Researcher: Start with the surface. What does the binder cover on this acyl carrier protein from Actinomycetes, a member of the family that carries growing acyl chains during fatty acid and polyketide synthesis?

Modeller: A mostly greasy patch. The target offers Leu37, Leu40, Ala41, Leu43, Val44, Leu59 and Ile60, with Ser36 and Ser56 among them and charges at Arg33, Asp35, Glu47, Asp48 and Asp55. Nothing here is measured: the structures and the outcomes alike are computed, the outcomes from a model's own rating of each interface.

Researcher: These are the two chains, the second being a 68-residue minibinder.
Target: MLVSDRLRRVFIAALELEEDVEVLELRHGGHPRWDSLGHLALLVAIEDEFEVEIDSEQLISIDSFPMALKILADLGIADHAGSSKSSGVESPPL
Starting binder: SRSEIIRRLVEAGIETLRELGVPQYIYFEEKAKENIEEVAEEILSFMLIPYGDILKRLYKKVIREERQ

Computed backbone of the complex, before any changes:
Amino acid sequence: MLVSDRLRRVFIAALELEEDVEVLELRHGGHPRWDSLGHLALLVAIEDEFEVEIDSEQLISIDSFPMALKILADLGIADHAGSSKSSGVESPPL
Amino acid sequence: SRSEIIRRLVEAGIETLRELGVPQYIYFEEKAKENIEEVAEEILSFMLIPYGDILKRLYKKVIREERQ
Repeated sequence: MLVSDRLRRVFIAALELEEDVEVLELRHGGHPRWDSLGHLALLVAIEDEFEVEIDSEQLISIDSFPMALKILADLGIADHAGSSKSSGVESPPL
Repeated sequence: SRSEIIRRLVEAGIETLRELGVPQYIYFEEKAKENIEEVAEEILSFMLIPYGDILKRLYKKVIREERQ
């Protein structure tokens, strides 16, 4: 499962969002559920899901879904499949 | 419950600010008498940047106790 898919599920669960939410539009302080309590809940949920520790500097920088992905990548949590996603025939017998 | 989490977190936050000698705890303590849920956003946003690591630990403790 992609890191982005896992992170989306974390956002929905921690912030109690609807399944069809557009996570790319969410902003800390912009969405009513992403207030300061929600931010703490989200941080702890991210740490638990990805088995990482997010320090206070990183916590401050996570103000959006793309920034959360960036912080995870900085911590070594990133999707592997950079070049293997072409057309679905990546490993043909030929 | 969310209301219980808020109450415990605000109380712990105020006590922490008092222990640290941060005078703003007086303001938060007085506001909590009026509406503890309203002050929650104010105190949490106040603490998030300068005391984020402490705030994370307080939240984890409150959540663990809530599940009891």
The binder's Leu55, in helix 4, packs against the target's Leu40. Could you give me your verdict on Leu55Trp: a help, a hindrance, or neither for binding?

Modeller: A hindrance, and a large one by the prediction, so the starting design remains the incumbent. The model finds no placement of Trp55 it trusts. Trp is much bulkier than Leu, so it may simply not fit beside Leu40.

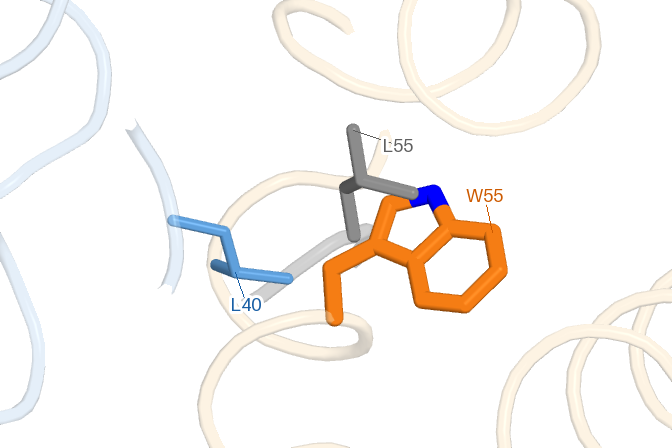
Leu55Trp near the target's Leu40, with the old side chain in gray, the new one in orange and the target in blue. Each close-up shows one of several predicted models, with close polar atoms joined by dashes; the description keeps to bonds found in a majority of the models.

Researcher: Ile5, in helix 1, has no steady contact with the target. Would you expect Ile5Leu to loosen the binder's hold?

Modeller: No, the predicted hold is about the same, and the incumbent stays. Leu5 makes no steady contact either, which fits a swap between two greasy side chains of equal size.

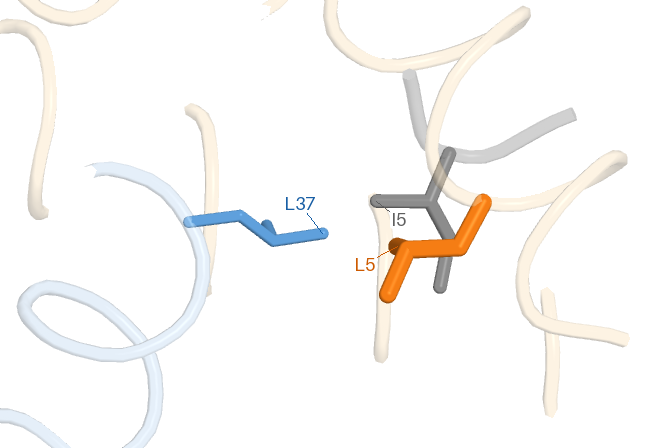
Ile5Leu, with the target's Leu37.

Researcher: Now a double mutant, Ala40Phe with Gly52Ile. Ala40, in helix 3, touches nothing steadily, and Gly52, at helix 4, only grazes the target's Ser56. How is the favourability of binding affected?

Modeller: It is predicted to go up, and this mutant becomes the incumbent. Phe40 now packs on the target's Ser36 and Leu37, and Ile52 on its Leu43 and Ser56. Both replacements add greasy bulk where there was little or none, a likely reason, though the pair can't be split. A few contacts of neighbouring binder residues are lost, including Leu44's with Leu37.

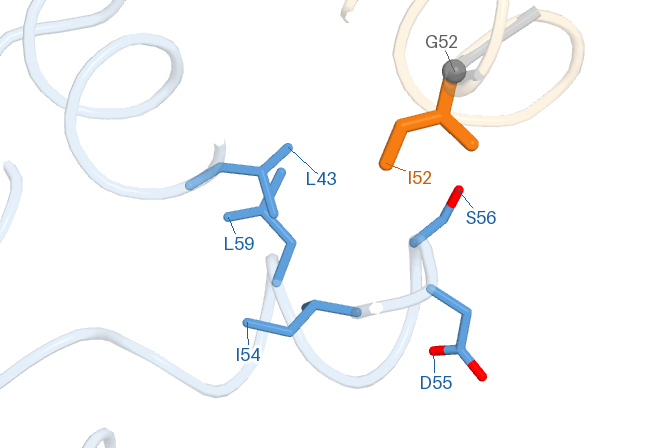
Gly52Ile, with the old binder laid onto the new pose, near the target's Leu43, Ile54, Asp55, Ser56 and Leu59.

Researcher: Next, Arg2Val, Glu41Leu and Ile49Leu together. In the incumbent, Arg2 forms a salt bridge with the target's Asp35 and packs on Leu37. Glu41 hydrogen-bonds to Ser36. Ile49 packs on Ser56 and Ile60, and its backbone hydrogen-bonds to Ser56. A help, a hindrance, or neither?

Modeller: A hindrance, predicted to be severe; the incumbent stands. No reliable pose emerges. Val2 and Leu41 give up a charge each, which probably hurts beside Asp35 and Ser36, but the three replacements can't be told apart.

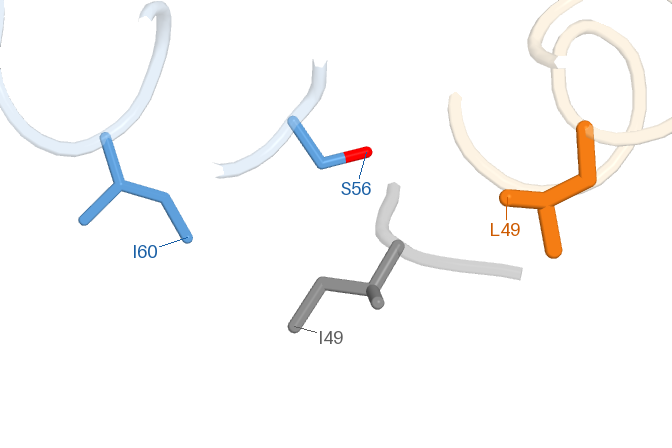
Ile49Leu, laid onto the earlier design's pose, near the target's Ser56 and Ile60.

Researcher: Back to Leu55, which in the incumbent only brushes the target's Leu40. Does Leu55Met loosen the hold?

Modeller: Yes, it is predicted to loosen, plainly but less drastically than with Trp, and the incumbent is kept. Met55 brushes Leu40 just as lightly, so the contacts don't explain the loss.

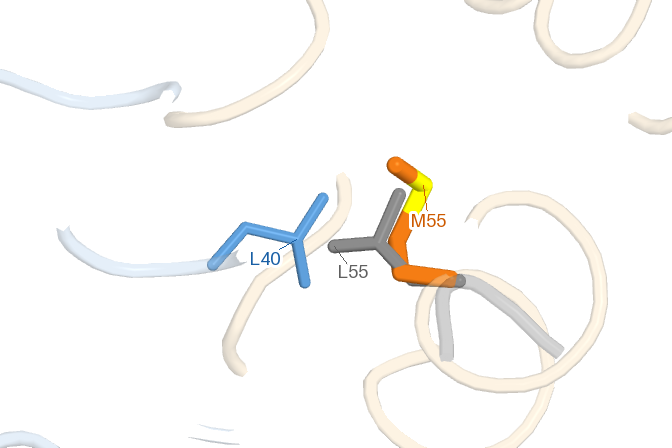
Leu55Met beside the target's Leu40.

Researcher: Then Arg2Glu, Leu55Arg and Lys56Met in one mutant. Arg2 still pairs with Asp35 and packs on Leu37, and Leu55 still brushes Leu40. Lys56, in helix 4, packs on the target's Leu43 and Glu47, forms a salt bridge with Glu47 and hydrogen-bonds to the backbone of Ile54. What happens to the favourability of binding?

Modeller: It goes down sharply in the prediction, and the incumbent holds. The model settles on no credible pose. Charge is the likely trouble: Glu2 would face Asp35 with the same sign, and Met56 cannot pair with Glu47. Which replacement matters most is unresolved.

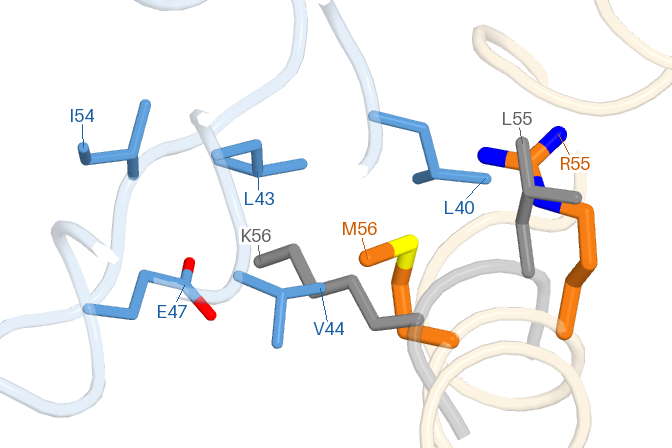
Lys56Met and Leu55Arg, laid onto the earlier design's pose, near the target's Leu40, Leu43, Val44, Glu47 and Ile54.

Researcher: Consider Arg2Trp, Glu41Leu and Ile49Met, at the same three positions as an earlier mutant, with the same contacts to Asp35, Leu37, Ser36, Ser56 and Ile60 at stake. Your verdict?

Modeller: A hindrance again, and a large one as modelled; the incumbent is unchanged. The binder has no dependable pose. Trp2 is big and greasy but uncharged, so losing the partner for Asp35 may count here too, alongside the other two changes.

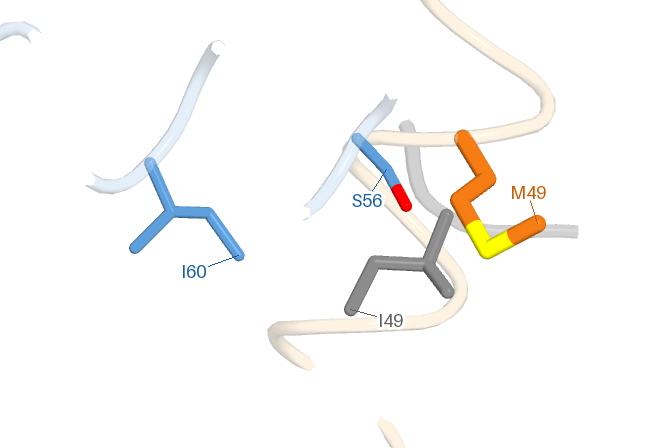
Ile49Met near the target's Ser56 and Ile60.

Researcher: What about Arg2Leu, Ile6Phe and Tyr59Phe? Besides Arg2's contacts, Ile6, in helix 1, packs on the target's Leu37, and Tyr59, in helix 4, packs on Leu37, Leu40, Ala41 and Val44. Would this loosen the hold?

Modeller: Yes, the computed hold loosens badly, and the incumbent remains. Again no pose can be relied on. Leu2 lacks the charge that pairs with Asp35, a plausible contributor; Phe6 and Phe59 can't be judged separately.

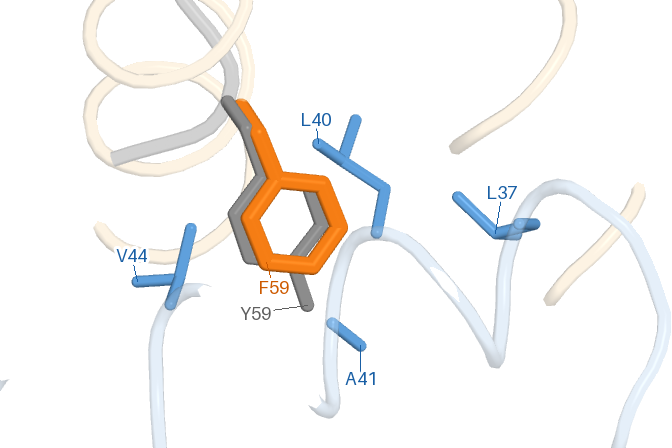
Tyr59Phe near the target's Leu37, Leu40, Ala41 and Val44.

Researcher: Leu48Val with Arg67Gln, then. Leu48, in helix 3, packs on the target's Leu59, and its backbone hydrogen-bonds to Ser56. Arg67, in helix 4, has no steady contact. How does the favourability change?

Modeller: It is predicted to be about unchanged, so the incumbent stays. Val48 loses the packing on Leu59, as a smaller side chain might, but keeps the backbone hydrogen bond to Ser56. Gln67 touches nothing steadily.

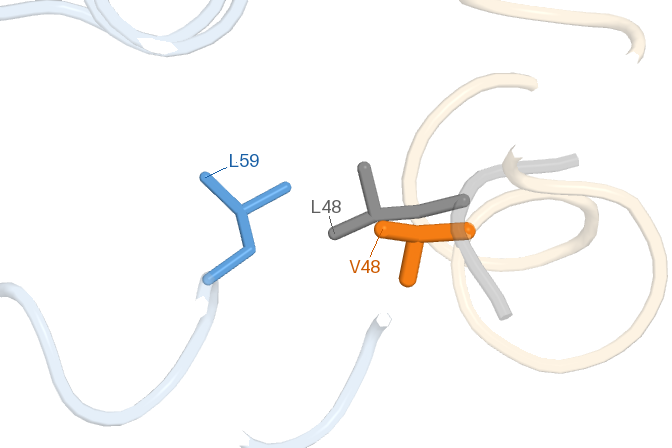
Leu48Val near the target's Leu59.

Researcher: Try Arg2Leu, Phe40Trp and Lys56Glu. Arg2 pairs with Asp35, Phe40 packs on Ser36 and Leu37, and Lys56 pairs with Glu47. A help, a hindrance, or neither?

Modeller: A hindrance, and a heavy one in the prediction; the incumbent survives. There is no trustworthy pose. Glu56 would set like charge against the target's Glu47, and Leu2 drops the charge facing Asp35. Trp40 goes untested on its own.

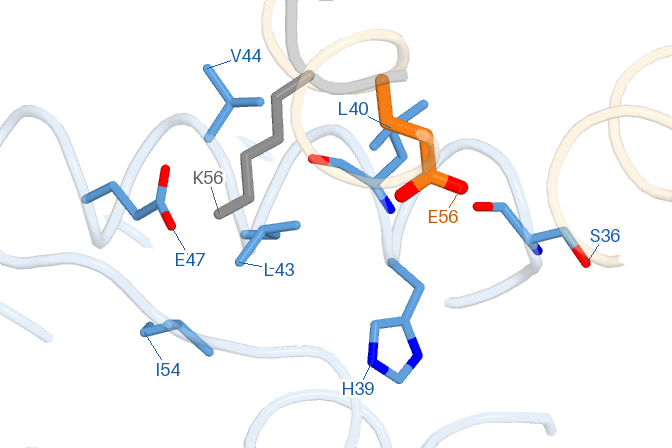
Lys56Glu, laid onto the earlier design's pose, near the target's Ser36, His39, Leu40, Leu43, Val44, Glu47 and Ile54.

Researcher: Leu48Val returns, now with Val39Ala. Leu48 has the contacts described before, and Val39, in helix 3, has none that are steady. Does this pair loosen the hold?

Modeller: No, it is predicted to tighten it, and this mutant is the new incumbent. Val48 keeps its backbone hydrogen bond to Ser56 without packing on Leu59, and Ala39 touches nothing steadily. The contacts don't explain the gain, and neither replacement can claim it alone.

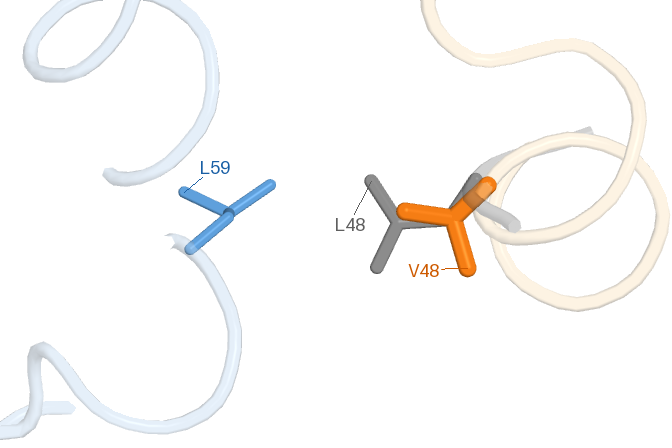
Leu48Val, with the target's Leu59.

Researcher: Phe40Val with Leu44Ala shrinks two side chains in helix 3. Phe40 packs on the target's Ser36 and Leu37, and Leu44 on Ser36. What becomes of the favourability?

Modeller: It falls a long way in the prediction, and the incumbent is retained. Val40 has no steady contact, while Ala44 still packs on Ser36. The lost bulk at position 40 is a likely factor, though the two changes come together. Glu41 also ends up near the like-charged Asp35.

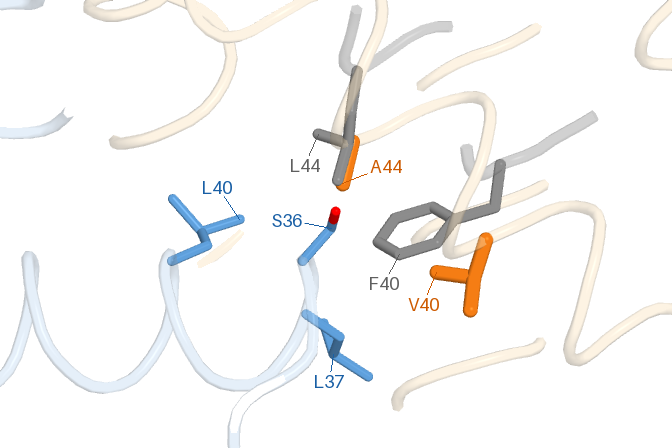
Phe40Val and Leu44Ala near the target's Ser36, Leu37 and Leu40.

Researcher: Ile52 now packs on the target's Ser56 and Leu59. What is your verdict on Ile52Val?

Modeller: A hindrance, plain rather than drastic by the prediction; the incumbent stays. Val52 merely skims Ser56 and Leu59. It is the smaller side chain, so it probably fills the space less well.

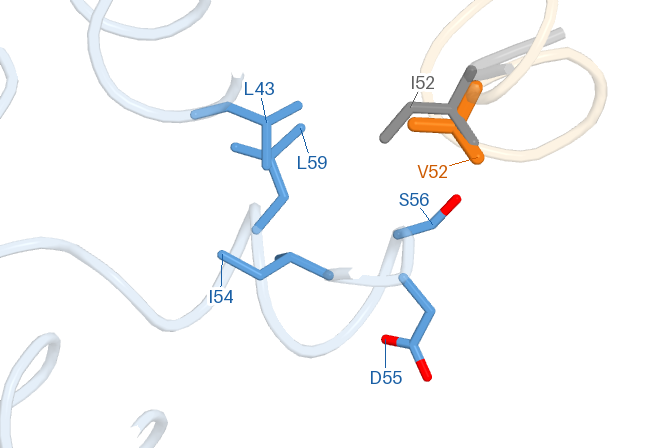
Ile52Val near the target's Leu43, Ile54, Asp55, Ser56 and Leu59.

Researcher: Take Ile5Leu, Glu37Gly and Ile43Trp. Ile5 now packs on the target's Leu37, while Glu37 and Ile43, both in helix 3, have no steady contact. Would this mutant loosen the hold?

Modeller: No, the predicted hold tightens, and this mutant takes over as the incumbent. Leu5 still packs on Leu37, and Gly37 and Trp43 remain without steady contact. Elsewhere, Val48 gains Ile60 and Ile52 gains Asp55, while Tyr59 loses Leu37. Why the three together help is unclear.

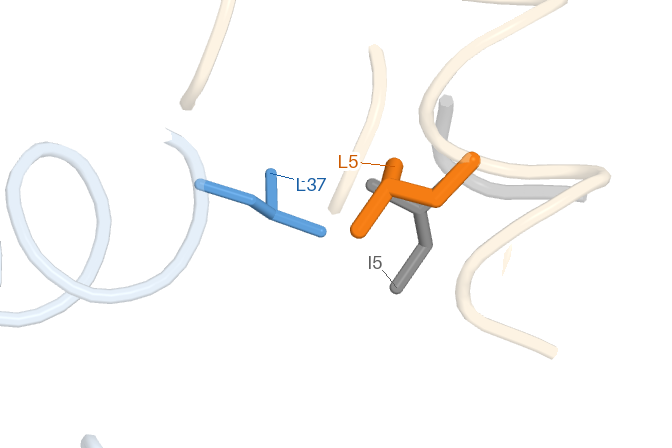
Ile5Leu near the target's Leu37.

Researcher: Glu41Arg with Tyr59His: Glu41 hydrogen-bonds to the target's Ser36, and Tyr59 packs on Leu40, Ala41 and Val44. How is the favourability affected?

Modeller: It drops steeply, as computed, and the incumbent is kept. No convincing pose results. His is more polar than Tyr and may suit that greasy trio poorly, but Arg41 could be equally to blame.

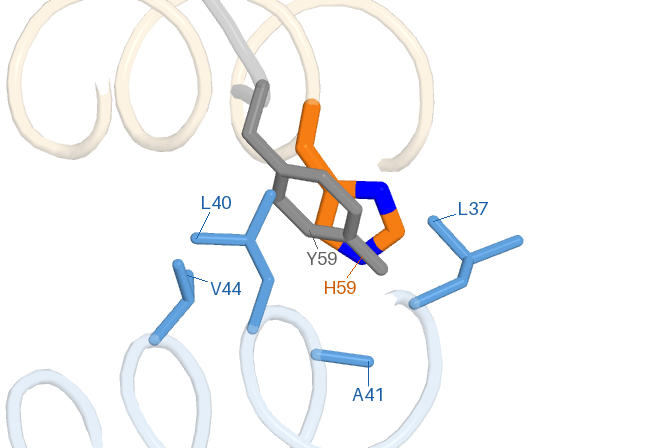
Tyr59His near the target's Leu37, Leu40, Ala41 and Val44.

Researcher: Pro50, in helix 3, makes no steady contact. Is Pro50Asn a help, a hindrance, or neither?

Modeller: A help, according to the prediction, and it becomes the incumbent. Asn50 touches nothing steadily either, but Val48 now also packs on the target's Ser56 and Leu59. The effect therefore looks indirect; the contacts say no more.

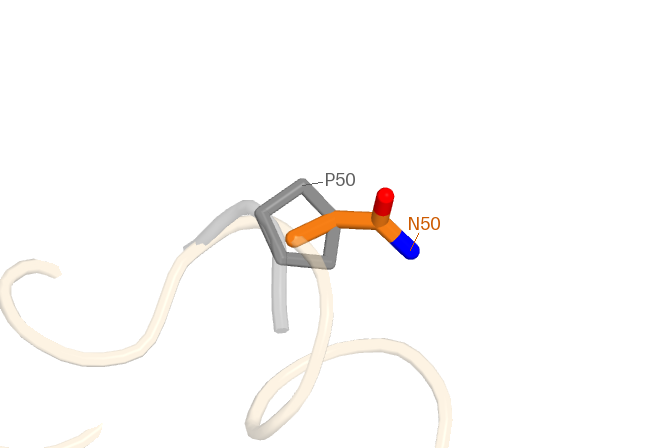
Pro50Asn, with no target residue close enough to be drawn.

Researcher: And Glu41Asp with Lys56Phe? Glu41 hydrogen-bonds to Ser36; Lys56 packs on Leu43 and Glu47, pairs with Glu47 and hydrogen-bonds to the backbone of Ile54. Does the hold loosen?

Modeller: Yes, very markedly in the prediction, so the incumbent stands. Asp41 loses steady contact, and the pose shifts. Phe56 packs on the target's Leu40, Leu43, Val44, Glu47 and Leu59, yet it cannot carry Lys56's charge, which may outweigh the added greasy contact.

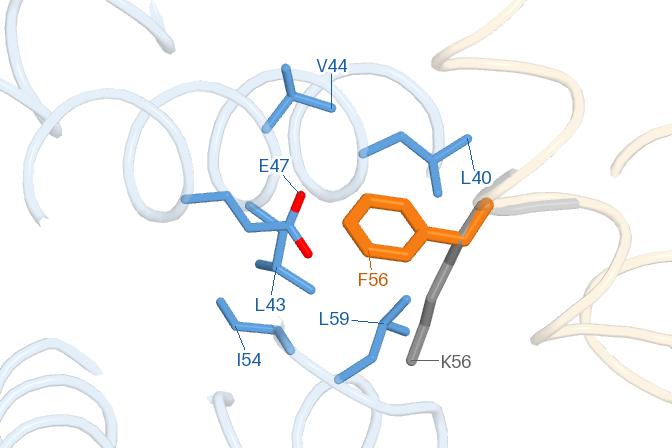
Lys56Phe, with the old binder laid onto the new pose, near the target's Leu40, Leu43, Val44, Glu47, Ile54 and Leu59.

Researcher: So which design ends up best overall?

Modeller: The Pro50Asn mutant, with all the replacements carried forward before it. It is predicted to bind far better than the starting design, with a confident modelled interface.
Final binder: SRSELIRRLVEAGIETLRELGVPQYIYFEEKAKENIGEAFEEWLSFMVINYIDILKRLYKKVIREERQ

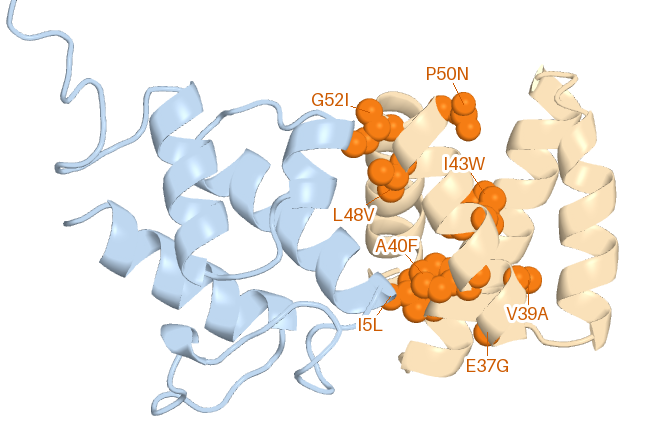
The whole final complex, target in pale blue and binder in pale orange, with side chains that differ from the start as orange spheres.

Researcher: What does this target want from a binder?

Modeller: The predictions favor greasy side chains of the right size over its greasy patch, framed by well-placed charges. At position 52, Ile beats Val. At 55, Leu beats both Trp and Met. At 40, Phe arrives with a gain and Val with a heavy loss, each time alongside another change. Tyr59 covers Leu40, Ala41 and Val44, and both mutants that replace it fare badly, though never on its account alone.

For charge, keep a positive side chain at 2 for Asp35 and at 56 for Glu47. Every mutant lacking either is predicted to be far worse, but always with other changes present. Glu41 likewise seems worth keeping for Ser36: Leu, Arg and even the shorter Asp all appear in failing combinations.

Avoid like charge facing Asp35 or Glu47, oversized side chains at 55, and trimming Ile52. And don't ignore residues off the interface: Pro50Asn alone improves the prediction without touching the target.